Mutating a minibinder against an Asn/Gln amidotransferase domain

The target, an Asn/Gln amidotransferase domain-containing protein from unclassified Candidatus Micrarchaeota (possibly just one domain): MARLTREFFNELHSVGVQEAAQRVRERVPKKGSVAPLIKALRGHASELQEEGNSERLIHFVRVLGKARVRSLDSFVQAQLFRGTIGLRVAAVKSLRDLQHSQGLKFALSDEDERVWKPAAAALARVALRGSDEDDRRDAVNALVAAHGVKGGQRPVLSKLLRLLARQMPGRRDPRLLEVVNRAVSK

The starting binder, 63 residues long: MSEELRELVRVFERVLRFSSNRESRIADLRGFLRAAADFMRFYGDRYSPRDFEELRREAEKLV

The site is mostly helical. It includes the target's aromatic F75, F81 and F106, polar Q49, S74, Q77 and Q102, and positively charged R82 and K105. Two binder helices and nearby loops lie against it. Every structure and outcome here comes from computation, with nothing measured in the laboratory. Each candidate is made from the best design so far and compared with it.

1. What happens with E23R and G31S, both in the binder's helix 2? Result: the modelled interface improves. G31 only grazes the target, whereas S31 hydrogen-bonds to target Q77 and packs against Q102, although binder D28 loses its bond to Q102. E23 has no steady contact, and R23 sits near the like-charged target R137. The serine's new bond is the likelier benefit, but neither mutation is tested alone. Both are carried forward.

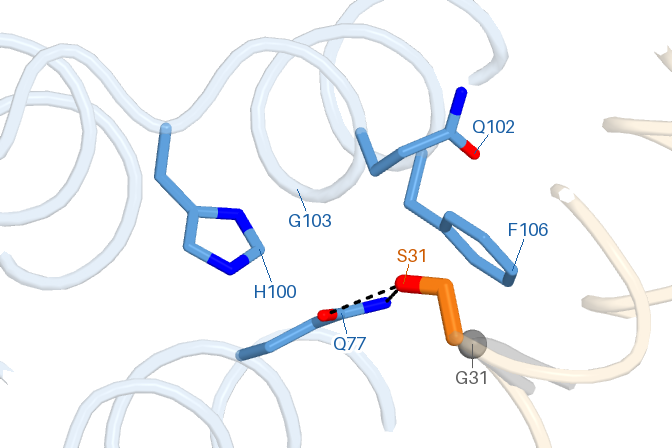
G31S near target Q77, Q102 and F106, with the old side chain gray, the new one orange and target residues blue. Here and below, any dashes link polar atoms that lie close in one sampled model; some don't hold up in repeat predictions, and the text doesn't count them.

2. How does R14F, in helix 1, fare? Result: the modelled interface is about unchanged. Arginine hydrogen-bonds to the backbone of target S109, which phenylalanine hardly reaches. Binder F18 loses some packing, but binder S20 gains contacts with target R137 and D138, perhaps compensating. R14 stays.

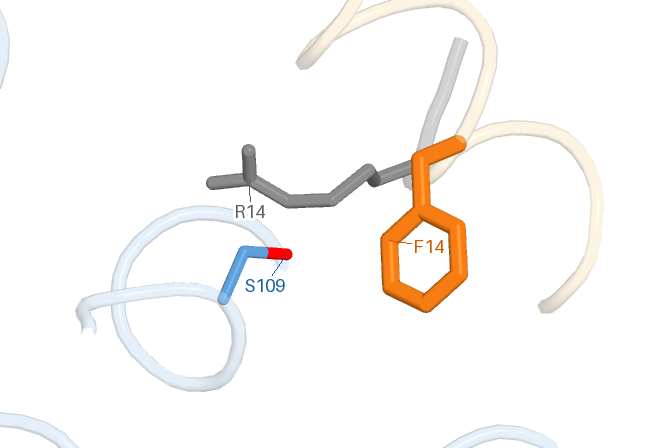
R14F beside target S109, with the old binder laid onto the new pose.

3. What follows from combining A35Q and F39V in helix 2? Result: the modelled interface deteriorates sharply. A35 nestles against target Q77, A78 and F81. Glutamine adds a hydrogen bond to Q77 but leaves A78, and binder S31 loses its own bond to Q77. Valine touches only A78, giving up F39's packing on target F81 and R82. Crowding at 35, lost aromatic surface at 39, or both could be responsible.

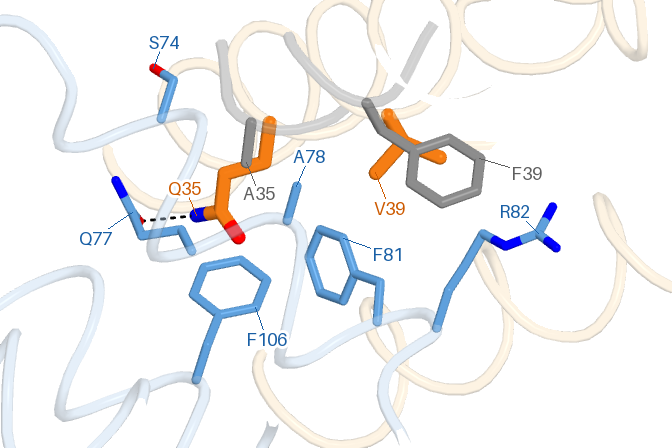
A35Q and F39V among target Q77, A78, F81 and R82.

4. Does R34N, in helix 2, make a difference? Result: by the score, the candidate is roughly level. R34 forms a salt bridge with target D73 and packs against S74, while the short, neutral asparagine merely brushes S74. The bridge appears dispensable here, but with nothing gained, R34 remains.

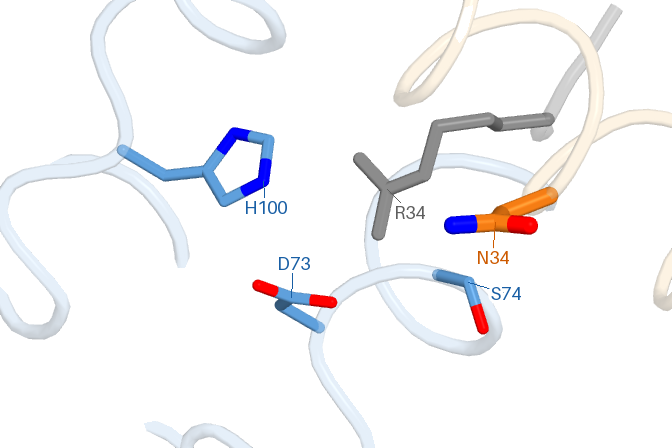
R34N near target D73 and S74.

5. What do S24T and A35R do in helix 2? Result: the candidate is far inferior by the score. The model cannot place it reliably, so its contacts are unknown. S24 only skims target K105, whereas A35 lies close against Q77, A78 and F81. A long, charged arginine plausibly cannot fit there, though the threonine may contribute too.

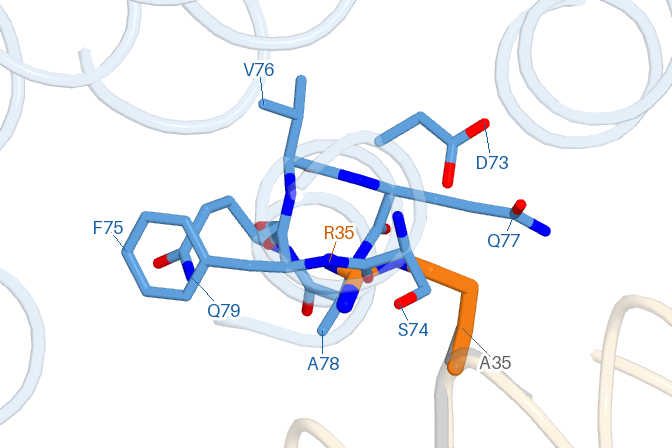
A35R near target Q77 and A78, with the variant laid onto the earlier design's pose.

6. What is the effect of F42I, at the end of helix 2? Result: the modelled interface holds steady. Phenylalanine covers target A45, S46, Q49 and F75, and isoleucine retains the last two. A smaller hydrophobic side chain seems sufficient at this edge. F42 is kept.

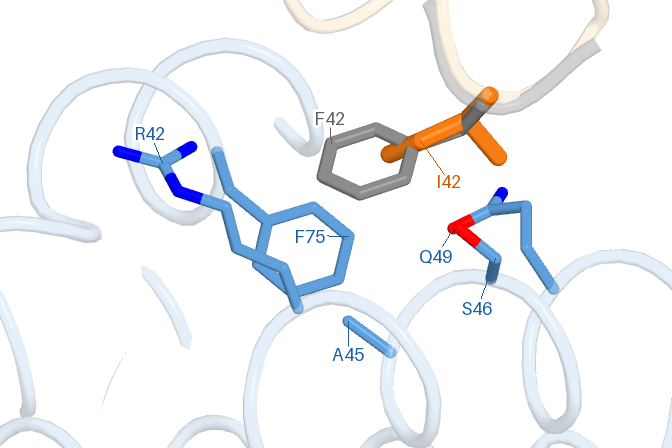
F42I against target A45, S46, Q49 and F75.

7. How does D38T, in helix 2, compare? Result: it comes out about even. Threonine gives up aspartate's salt bridge with target R42 and its hydrogen bond to the F75 backbone. It still hydrogen-bonds to target S74 and packs against S74 and F75, suggesting that a compact polar group matters more than negative charge. D38 stays.

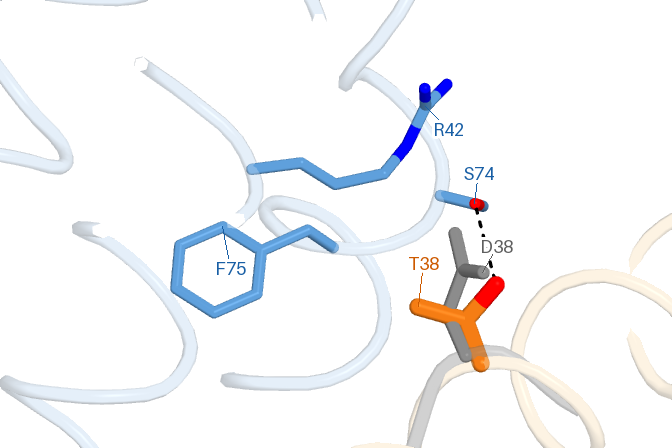
D38T beside target R42, S74 and F75.

8. What does S31Y bring to helix 2? Result: the modelled interface deteriorates greatly. Tyrosine packs against target H100 and Q102 but lacks serine's hydrogen bond to Q77. Further along the helix, binder A35 and D38 lose packing on target A78 and F75. The ring is probably too bulky to let the helix sit closely.

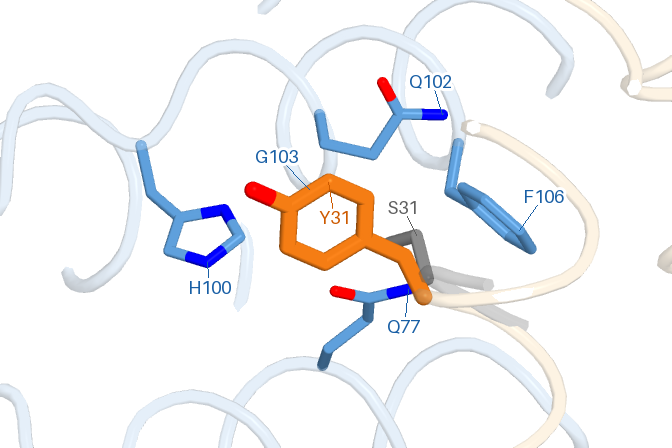
S31Y near target Q77, H100 and Q102.

9. What comes of R17Y in helix 1 with A35Y in helix 2? Result: the candidate is much inferior by the score. No dependable binding arrangement emerges. Replacing R17 removes a positive charge near target K150, which seems harmless, while tyrosine at 35 must fit where a methyl group meets target Q77, A78 and F81. All three candidates that enlarge A35 fare badly, implicating crowding, although each carries a second mutation.

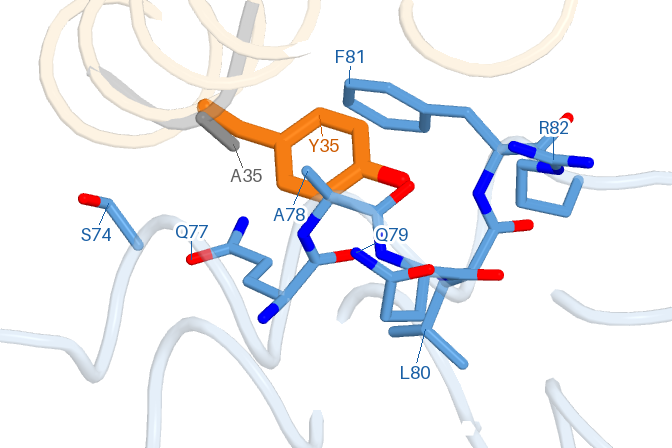
A35Y near target Q77, A78 and F81, with the variant laid onto the earlier design's pose.

10. How do S19K, in the loop after helix 1, and D38Y, in helix 2, perform? Result: the modelled interface deteriorates markedly. The binder adopts a different pose. S19's hydrogen bond to target K105 and D38's contacts with target R42, S74 and F75 disappear. Lysine instead lies by target Q49 and the like-charged R82, and tyrosine by target E111. Either repulsion from K105 or crowding at S74 might dislodge the binder.

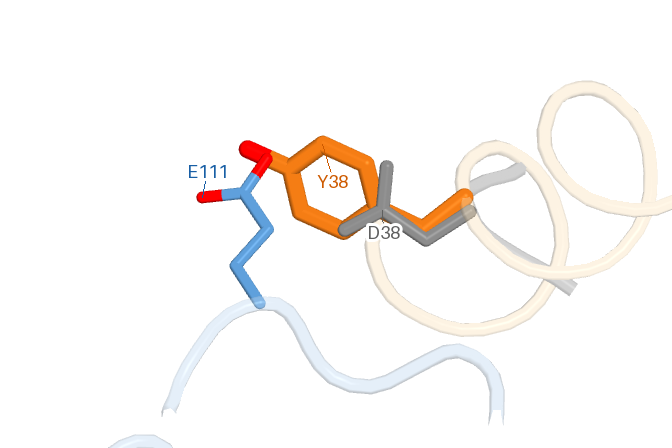
D38Y beside target E111, with the old binder laid onto the new pose.

11. What happens when R14E reverses a charge in helix 1? Result: by the score, the candidate is far inferior. Arginine's bond to the target S109 backbone is gone and the pose changes, with glutamate forming a salt bridge to target R42 and touching S74. Since R14F is tolerated, losing the bond is unlikely to be the whole explanation. The negative charge may be what disfavors the original arrangement.

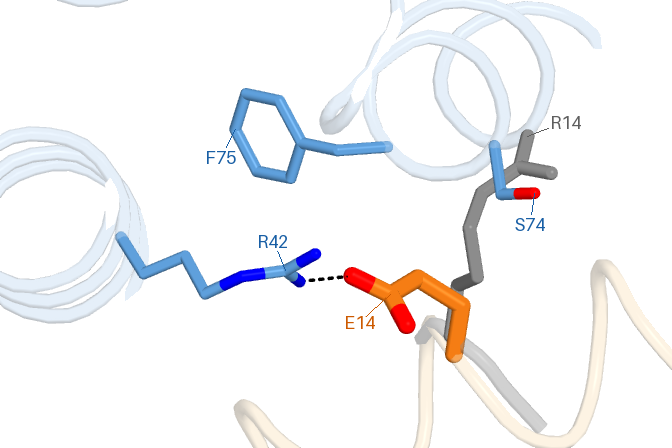
R14E near target R42, S74 and F75, with the old binder laid onto the new pose.

12. Where do V15I in helix 1 and A27N in helix 2 lead? Result: the modelled interface deteriorates. Valine packs against target K105 and F106, but the larger isoleucine meets only F106. Position 27 has marginal contact with target Q102 before and after. Extra bulk at either position may hinder the fit, but these small contact changes leave the cause open.

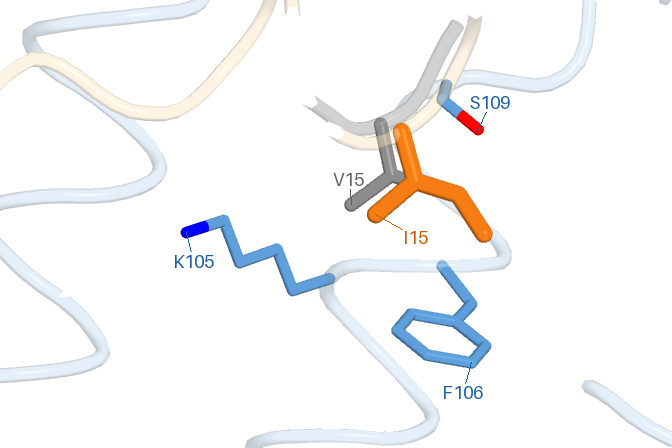
V15I near target K105, F106 and S109.

13. What about R34Q in helix 2 with Y43F in the following loop? Result: the candidate is inferior by the score. Glutamine loses the salt bridge to target D73. Phenylalanine packs against target Q49 but lacks the hydroxyl that lets Y43 hydrogen-bond to target R82. Because R34N loses the same bridge without penalty, Y43F is the stronger suspect, though it is not tested separately.

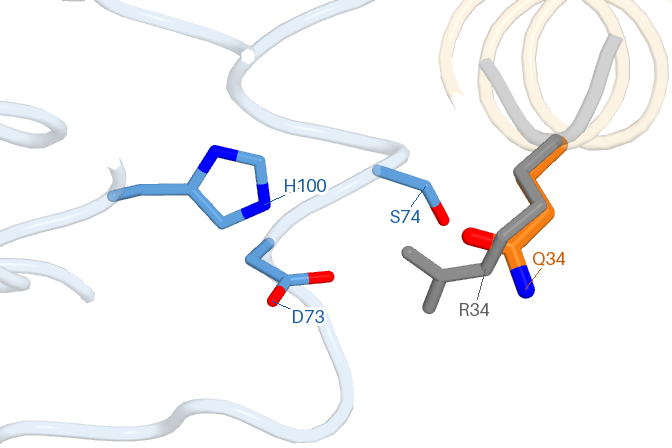
R34Q near target D73 and S74.

14. What does V15A do in helix 1? Result: the modelled interface improves. Alanine keeps valine's contact with target F106 and gives up the one with K105. Binder F18 now packs against K105, and binder A27 against target Q102. The smaller side chain probably lets its neighbors settle closer, which also fits the outcome of the candidate containing V15I. V15A is carried forward.

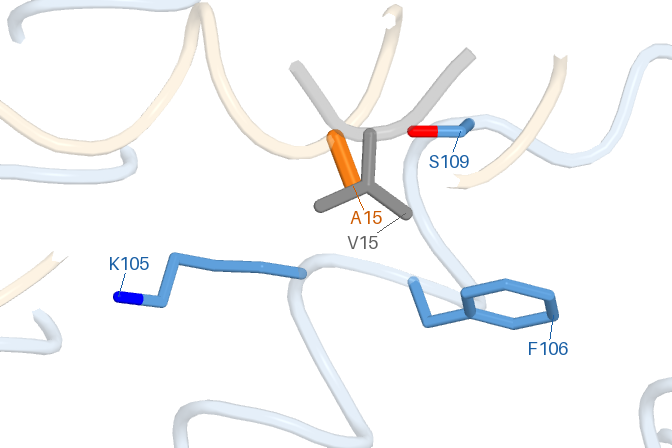
V15A near target K105, F106 and S109.

15. Does R34K, in helix 2, change anything? Result: the modelled interface is essentially the same. Lysine keeps the positive charge but makes only glancing contact with target D73 and S74, without arginine's salt bridge. This again suggests that the bridge contributes little. R34 stays.

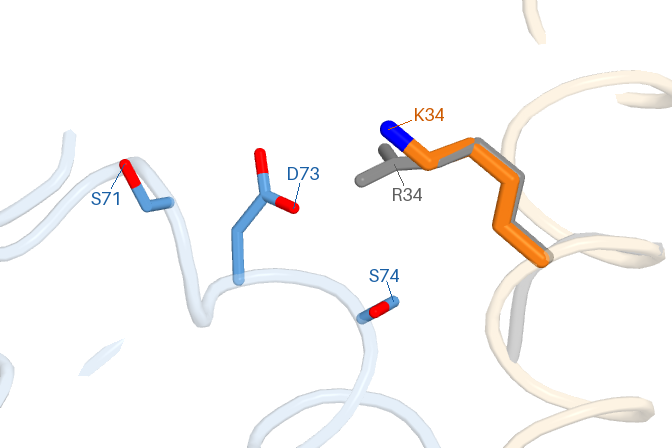
R34K near target S71, D73 and S74.

16. How does D28L, in helix 2, turn out? Result: the two designs are comparable by the score. Aspartate's salt bridge with target K105 gives way to leucine packing against Q102, K105 and F106. Hydrophobic contact seems to offset the lost charge pairing. D28 is retained.

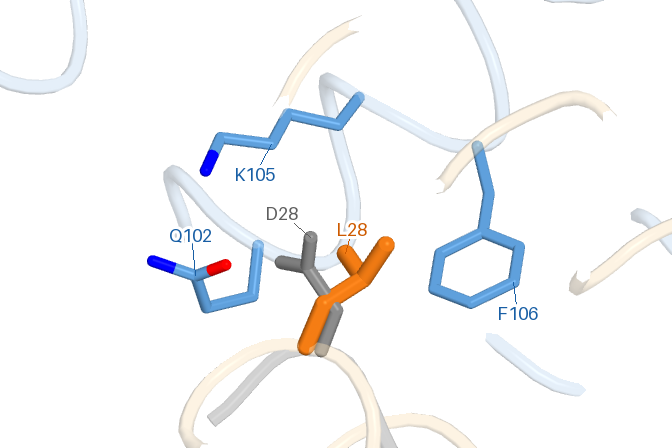
D28L against target Q102, K105 and F106.

17. What do F32Y and D38K do together in helix 2? Result: the modelled interface deteriorates substantially. F32 packs against target F81 and F106, while tyrosine trades F81 for Q102. Lysine still touches target S74 but loses both of D38's hydrogen bonds, and binder S19 loses its bond to target K105. A hydroxyl may suit the aromatic patch poorly, and a long, positive side chain may suit position 38 poorly. Their effects cannot be separated.

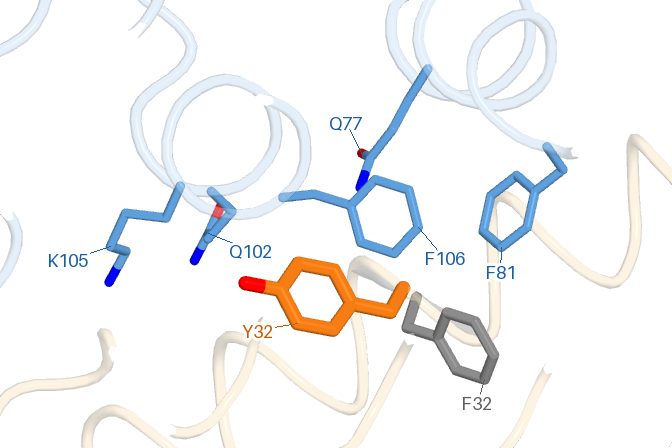
F32Y among target F81, Q102 and F106.

18. What is the outcome of S19Q, in the loop after helix 1? Result: the candidate is inferior by a wide margin. Serine hydrogen-bonds to target K105, whereas glutamine only rests against it. Binder S24 also loses its bond to K105, and binder F18 its packing there. The longer side chain apparently disrupts the whole cluster around this lysine, as S19K may also do.

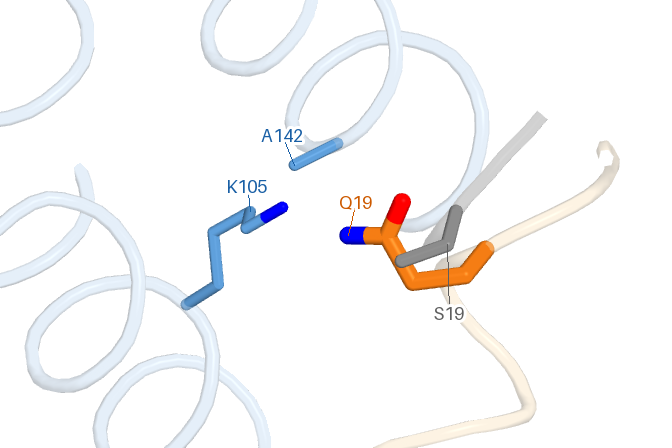
S19Q near target K105 and A142.

The best design overall is candidate 14, which carries V15A, E23R and G31S. Its interface is confidently predicted and far superior to the starting one by the score.

Its sequence: MSEELRELVRVFERALRFSSNRRSRIADLRSFLRAAADFMRFYGDRYSPRDFEELRREAEKLV

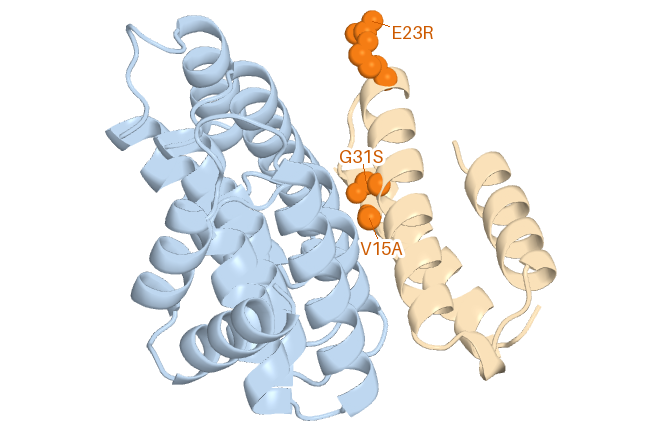
The final complex, with the target pale blue, the binder pale orange and side chains that differ from the start as orange spheres.

The predictions favor a hydrophobic center over target F81 and F106, supplied by binder L8, V11, A15, F32 and F39, with F18 reaching target K105, L108 and A146. They favor small residues where the helices approach the target closely: alanine at binder position 15, serine at 31 to bond with target Q77, and probably alanine at 35. Around this center they favor short polar side chains, with serine at 19 for target K105 and aspartate or threonine at 38 for target S74. Binder Y43's hydroxyl is probably worth keeping.

There is more latitude at binder position 28 (aspartate or leucine), 34 (arginine, lysine or asparagine) and 42 (phenylalanine or isoleucine). The predictions argue against glutamate at 14, a longer side chain at 19 and a large ring at 31. On the evidence of paired mutations only, they also discourage bulky residues at 35 and 38.